# Minibinder interface with a putative decarboxylase from Pseudomonadota

The starting design is a helical minibinder of 63 residues that sits against a mostly helical surface of its target, a putative decarboxylase from Pseudomonadota. All structures and binding outcomes here are computer predictions, not measurements.

Target sequence: MTASPSAEPLSLPNGENIIAQLKKAGIGIIVSVPDIVTSDGLLWPISKDPDFQLIRVCKEDEGVSICAALSYSNTRALLLMQQTGLMDSLNAIRAIAMDYHQPVCMMVGLQGKATNESVRESASYGVRIIPPILDVMALNYIDIDSNADTNNIAPAIDNAYATGDALCFLVGQSPVIAGGQQ

Starting binder sequence: MDDDYYEEKFMAFIAALAKYLGIDGIDFDKARKLPPEYKKNFVEFFEDKDKFLDPDFLRRLLR

Co-folded model of the target and the binder:
């Protein structure tokens, strides 16, 4: 008798669903760095979508500042990055968003996480340290590991803007474009 | 650099969002009331902070 399978099928996040949630939350501006190499399900469809204005920055720190400035306007924004950009921008998040209660919303790809593991138990050091760091900062975050989790995106963004709290989505699985719906 | 430098750069960036990106409803009065330390940090996080008044600055962001 072989061992039981270690993983049940997972419904990967669908990039179309994430984009629909961002539109539902009124996100009109996406801020990103030019070097995002794994965002086929998000960044590239966004770059072609006329409902978004894409701002490209040299560093994620600039993106934090831009999103914070836009919170004084009628246009909502999202900073799209990977965990390395999150790590590089922690001081900007502290100095701008946390100290001054500004609703900087961030979506962070956790590259290197295996499908069948939680973030905190990931074999990837750079992945498993992220939640403890965010916990120490008291920065709100929500895991997006399945397509069902994408339904949490719009309500969480609405809440962030209502309360003035920074918010981070941890996308633990690369979003799919075609055939990944559930 | 002194507080007047950072105030000028910060408020110029806020005005540029309205003018060049078509961003509506910016609350300039609320933005102006932010403390000097906020504005210093804001400006210092940009690589091109010395070019905030350059008319080409925001055009490069939009590429």
């Amino acid at each position: 008798m072989t061992a039981s399978p270690s993983a049940e099928p997972l419904s990967l996040p669908n990039g179309e669903n994430i984009i629909a949630q961002l539109k539902k939350a009124g996100i009109g501006i996406i801020v990103s760095v030019p070097d995002i190499v794994t965002s086929d399900g998000l960044l590239w469809p966004i770059s072609k979508d006329p409902d978004f204005q894409l701002i490209r920055v040299c560093k994620e720190d600039e993106g934090v500042s831009i999103c914070a400035a836009l919170s004084y306007s009628n246009t909502r924004a999202l900073l799209l990055m990977q965990q390395t950009g999150l790590m590089d921008s922690l001081n900007a998040i502290r100095a701008i968003a946390m100290d001054y209660h500004q609703p900087v919303c961030m979506m962070v790809g956790l590259q290197g996480k295996a499908t069948n593991e939680s973030v905190r138990e990931s074999a990837s050091y750079g992945v498993r340290i992220i939640p403890p760091i965010l916990d120490v900062m008291a920065l709100n975050y929500i895991d997006i590991d399945s397509n069902a989790d994408t339904n949490n995106i719009a309500p969480a963004i609405d809440n962030a803007y209502a309360t003035g709290d920074a918010l981070c989505f941890l996308v633990g699985q690369s979003p799919v474009i075609a055939g990944g719906q559930q | 650099m002194d507080d007047d430098y950072y105030e000028e750069k910060f408020m110029a960036f806020i005005a540029a969002l309205a003018k060049y990106l078509g961003i509506d409803g910016i609350d300039f009065d609320k933005a102006r009331k932010l403390p000097p330390e906020y504005k210093k940090n804001f400006v210092e996080f940009f690589e091109d902070k010395d070019k905030f008044l350059d008319p080409d600055f925001l055009r490069r962001l939009l590429r």

In the binder's first helix, Phe13, Ile14 and Leu17 rest on target Ile66, Ala69 and Leu70, respectively. The following stretch wraps around target Tyr72: binder Asp27 makes a backbone-to-backbone hydrogen bond with it, and binder Lys30 and Leu34 lie against it. The third helix lays Tyr38, Asn41, Phe42 and Phe45 across a patch that includes target Ser65, Ala92, Ala95, Ile96 and Tyr100, with binder Phe46 alongside. At the C-terminus, the binder's backbone hydrogen-bonds to target Arg56.

Each variant is built from and compared with the parent, meaning the best design up to that point. Edits always refer to binder positions.

## The loop beside target Tyr72 and Ser73

I26Y replaces a loop isoleucine that only grazes target Tyr72 and Ser73. The variant ranks higher than the starting design. Tyr26 settles against target Ala69, Tyr72 and Ser73 and forms a hydrogen bond to the backbone of Ala69. The ring probably fills space that isoleucine leaves open, while its hydroxyl can reach a backbone carbonyl. I26Y is carried forward in the new parent.

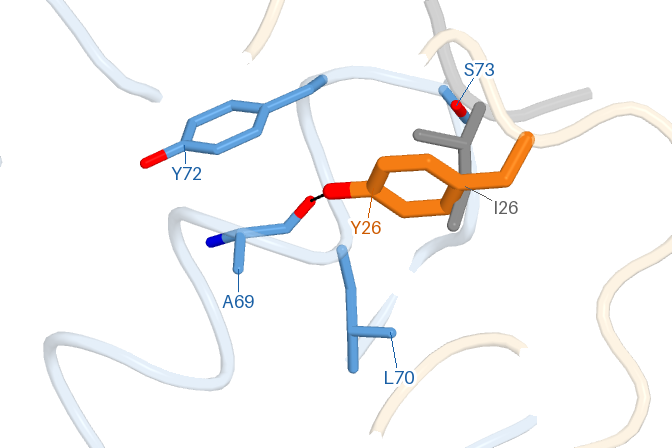
The I26Y edit, with the old side chain in gray, the new one in orange, and target Ala69, Leu70, Tyr72 and Ser73 in blue. Dashes in these pictures mark polar contacts in a single prediction; the description keeps to bonds found in a majority of the models.

## The third helix and the patch around target Ile96

Y38Q puts glutamine in place of a tyrosine that lies against target Ile96, Tyr100 and Gln102 and, in this parent, hydrogen-bonds to target Tyr72 and Gln102. Predicted affinity falls sharply, and the edit is dropped. The variant cannot be placed reliably on the target, so its contacts are unknown. A plausible reading is that glutamine, although able to form hydrogen bonds, lacks the reach and broad surface of the ring.

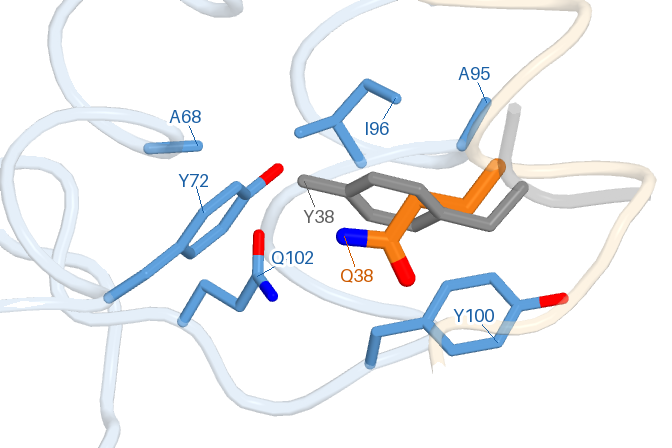
Y38Q, overlaid on the parent's pose, near target Tyr72, Ile96, Tyr100 and Gln102.

F45H alters a phenylalanine two turns along the same helix, in contact with target Asn91, Ala92, Ala95 and Ile96. This edit is predicted to be damaging and is not kept. Of those partners, His45 retains only Ala92. Its smaller, more polar ring seems a poorer match for a surface made largely of alanine and isoleucine.

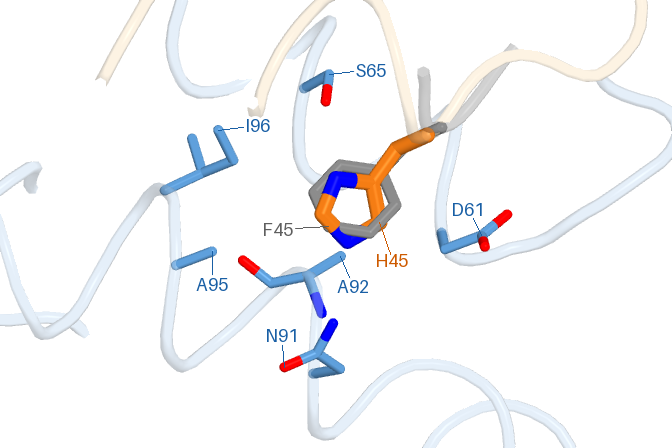
F45H among target Asn91, Ala92, Ala95 and Ile96.

F45Y adds a hydroxyl to the same phenylalanine, the one covering target Asn91, Ala92, Ala95 and Ile96. The variant ranks far lower than the parent, which stays unchanged. Tyr45 hydrogen-bonds to target Asn91 and touches Asn91 and Ala92, but loses Ala95 and Ile96. Elsewhere, binder Ile14 gains contact with target Ala69. Accommodating the hydroxyl may pull the ring off its hydrophobic seat, a cost that the new hydrogen bond apparently does not repay.

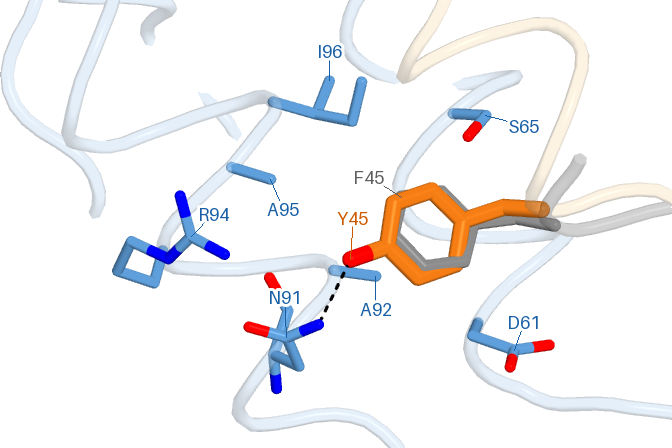
F45Y with target Asn91, Ala92, Arg94, Ala95 and Ile96.

## The fourth helix

L58F enlarges a leucine that has no stable contact with the target. The change is predicted to be neutral, and the parent keeps leucine. Phe58 finds no lasting partner on the target either, which probably explains why the extra bulk matters so little.

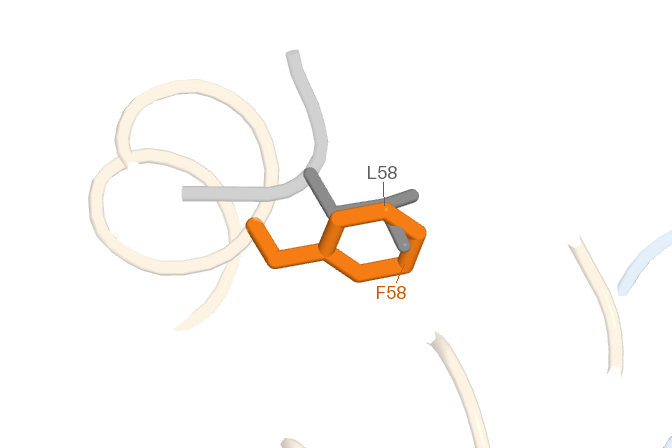
L58F, with no target residue near enough to be drawn.

## The surface at target Ala92 and Ala95

F45M swaps the ring that rests on target Asn91, Ala92, Ala95 and Ile96 for a flexible hydrophobic chain. The modelled interface deteriorates, so Phe45 stays. Met45 touches target Asp61 and Ala92, and binder Tyr38 loses both its hydrogen bond and its packing with target Gln102. Histidine, tyrosine and methionine all give up target Ala95 and Ile96, which suggests that this site needs the shape of phenylalanine as well as its nonpolar character.

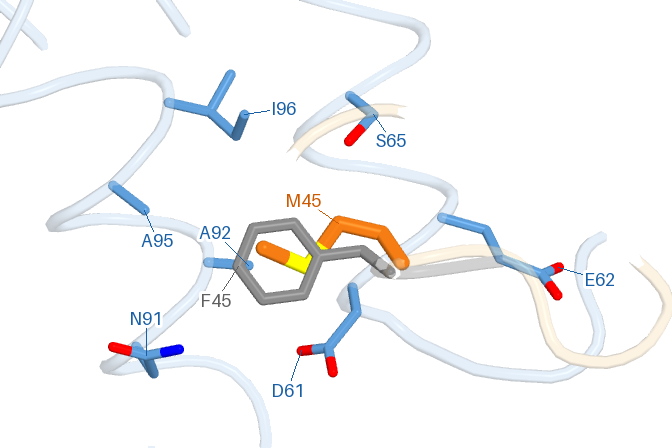
F45M surrounded by target Asp61, Asn91, Ala92, Ala95 and Ile96.

## The charged edge and the binder's C-terminal segment

E47R reverses the charge of a loop glutamate that lies against target Lys59. The edit is predicted to be tolerated, with no real gain, and is not adopted. Arg47 no longer contacts that lysine, and its backbone hydrogen-bonds to target Glu62, as the backbone of Glu47 does in the starting design. Since opposite charges fare alike, the side chain here probably contributes little.

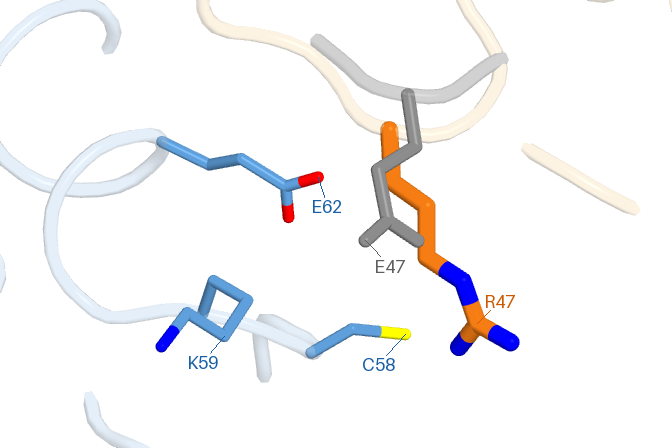
E47R beside target Cys58, Lys59 and Glu62.

R63Y changes the binder's terminal residue, whose backbone hydrogen-bonds to target Arg56. Predicted affinity stays about level, and the parent is retained. Tyr63 makes only glancing contact with that arginine, and the hydrogen bond is gone. Chain ends are often mobile, so this bond may be worth little.

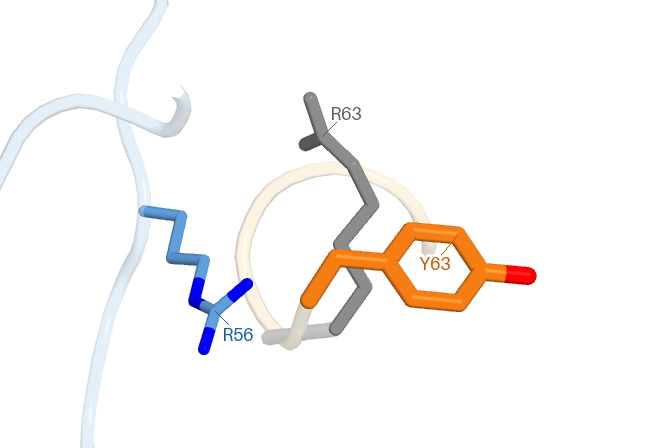
R63Y next to target Arg56.

K49N replaces a loop lysine that has no persistent partner on the target. The modelled interface improves. Asn49 has no such partner either, so the contacts do not explain the gain; an effect on loop conformation or overall charge is possible but speculative. This variant becomes the parent, which now carries I26Y+K49N.

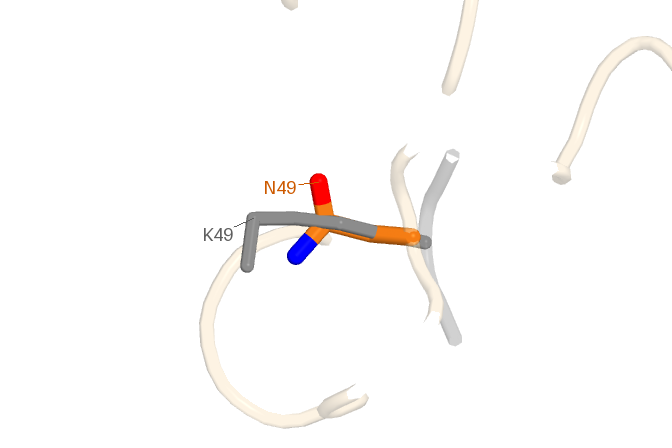
K49N, with no target residue within drawing distance.

## Around target Tyr72 and Tyr100

L34V shortens a loop leucine that leans on target Tyr72. The edit is predicted to be strongly deleterious and is discarded. No dependable bound arrangement emerges, so new contacts cannot be assigned. Valine branches closer to the backbone and may fail to reach the tyrosine, or may distort the loop leading into the third helix.

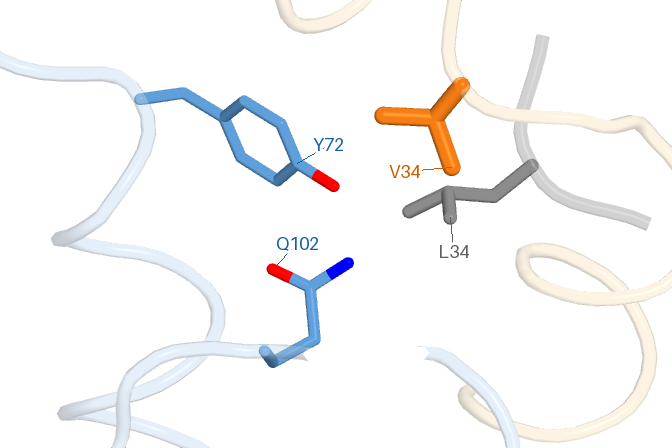
L34V with target Tyr72 and Gln102.

E37Q removes the charge from a third-helix glutamate that just brushes target Tyr100. The variant ranks lower, and Glu37 is kept. Gln37 brushes the same tyrosine, so the contacts offer no explanation. The negative charge may matter indirectly, for instance by stabilizing the start of the helix.

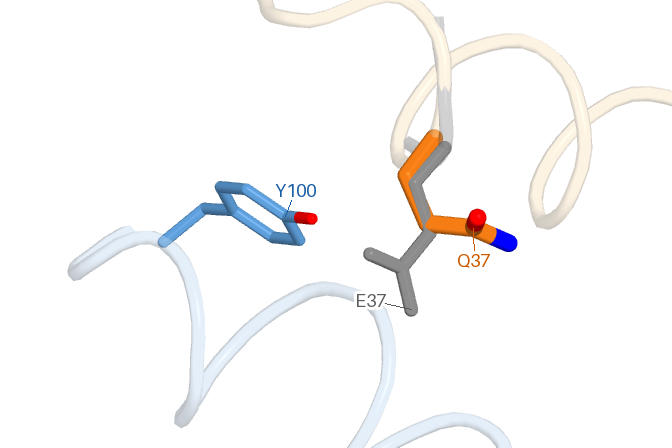
E37Q near target Tyr100.

Y38Q is now made in the I26Y+K49N parent, where Tyr38 contacts target Ile96, Tyr100 and Gln102 and hydrogen-bonds to Gln102. The modelled interface deteriorates severely, and the tyrosine stays. Gln38 holds on to target Tyr100 alone, and the changes spread. Binder Phe13 leaves target Ile66, while target Tyr72 loses its packing with binder Tyr26 and its backbone hydrogen bond with binder Asp27. Binder Phe10 and Ile14 meet Tyr72 instead, with Ile14 also reaching target Ala69. This rearrangement suggests that Tyr38 helps set the position of the whole binder.

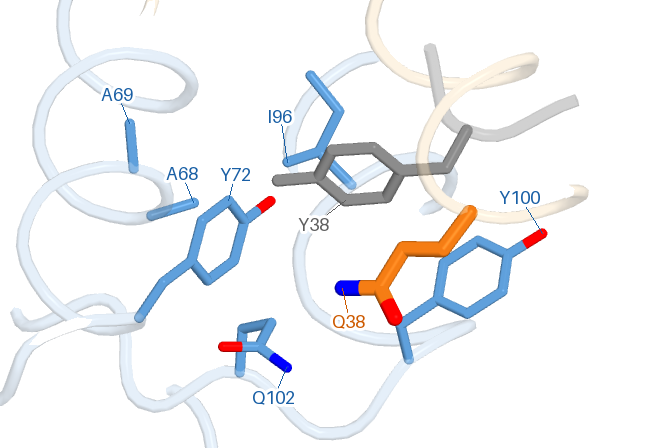
Y38Q with target Ala69, Tyr72, Ile96, Tyr100 and Gln102.

K30A trims a second-helix lysine that lies along target Tyr72. Predicted affinity falls steeply, so the edit is not carried forward. Ala30 still touches that tyrosine, but binder Phe46 loses contact with target Ile66. Lysine's long hydrocarbon stem can cover more of an aromatic ring than a methyl group can, and its charge may help too. Losing these could shift the binder, although the contacts only partly account for so large a drop.

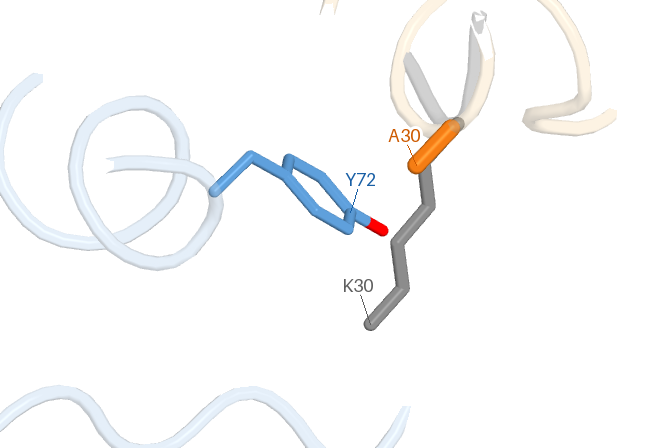
K30A against target Tyr72.

E37Y introduces an aromatic ring where glutamate skims target Tyr100. The change is predicted to be deleterious, leaving the parent as it is. Despite its size, Tyr37 makes only the same marginal contact. Glutamine and tyrosine both remove a negative charge and both rank lower, which is consistent with a role for that charge that direct contacts do not reveal.

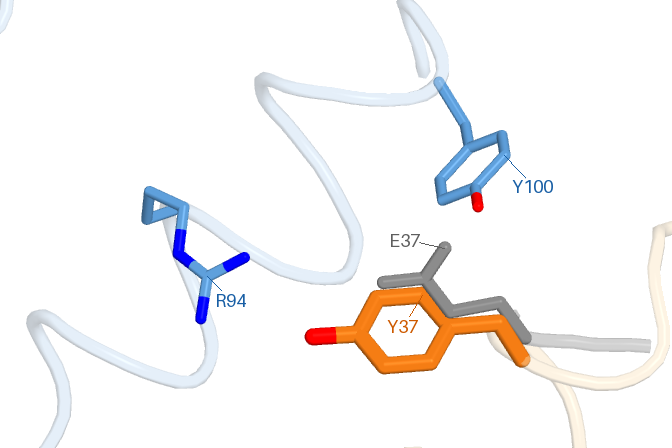
E37Y with target Arg94 and Tyr100.

## The target helix at Glu62, Ser65 and Ile66

F46L substitutes leucine for a loop phenylalanine that spans target Glu62, Ser65 and Ile66. The variant ranks far below the parent and is set aside. Leu46 reaches only target Glu62, which binder Asn49 now also touches. Leucine is hydrophobic, but it is probably too short and narrow to cover this turn of the target helix as the ring does.

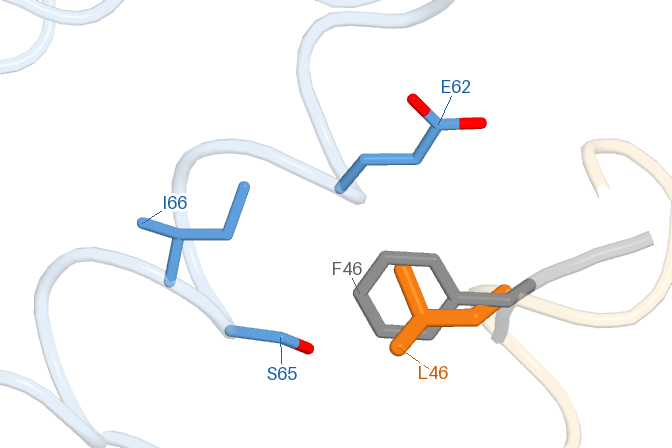
F46L facing target Glu62, Ser65 and Ile66.

## The interface as a whole

The best design overall is I26Y+K49N. It ranks far higher than the starting design, and its interface is predicted with confidence.

Final binder sequence: MDDDYYEEKFMAFIAALAKYLGIDGYDFDKARKLPPEYKKNFVEFFEDNDKFLDPDFLRRLLR

The central aromatic contacts persist, now joined by binder Tyr26. At the margins, binder Glu47 forms a salt bridge with target Lys59, and binder Leu21 and Leu62 rest on target Ile55.

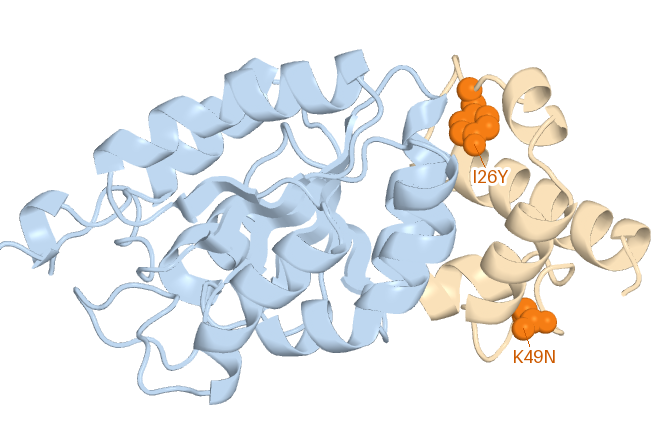
The final complex, with the target in pale blue, the binder in pale orange, and the side chains changed by I26Y+K49N as orange spheres.

The predictions favor a binder that covers this target's helices with well-fitted aromatic rings. That means tyrosine at 26 to reach the backbone of target Ala69, tyrosine at 38 against target Ile96, Tyr100 and Gln102, phenylalanine at 45 over target Ala92, Ala95 and Ile96, and phenylalanine at 46 across target Ser65 and Ile66. Around target Tyr72, they favor the longer side chains of binder Lys30 and Leu34. They also prefer binder Glu37 and Asn49, for reasons the contacts leave open, while positions 47, 58 and 63 each tolerate the one substitution tried. The changes to avoid are shortening the side chains at 30, 34, 38 or 46, removing the charge at 37, and replacing Phe45 with something more polar or flexible, even when doing so adds a hydrogen bond.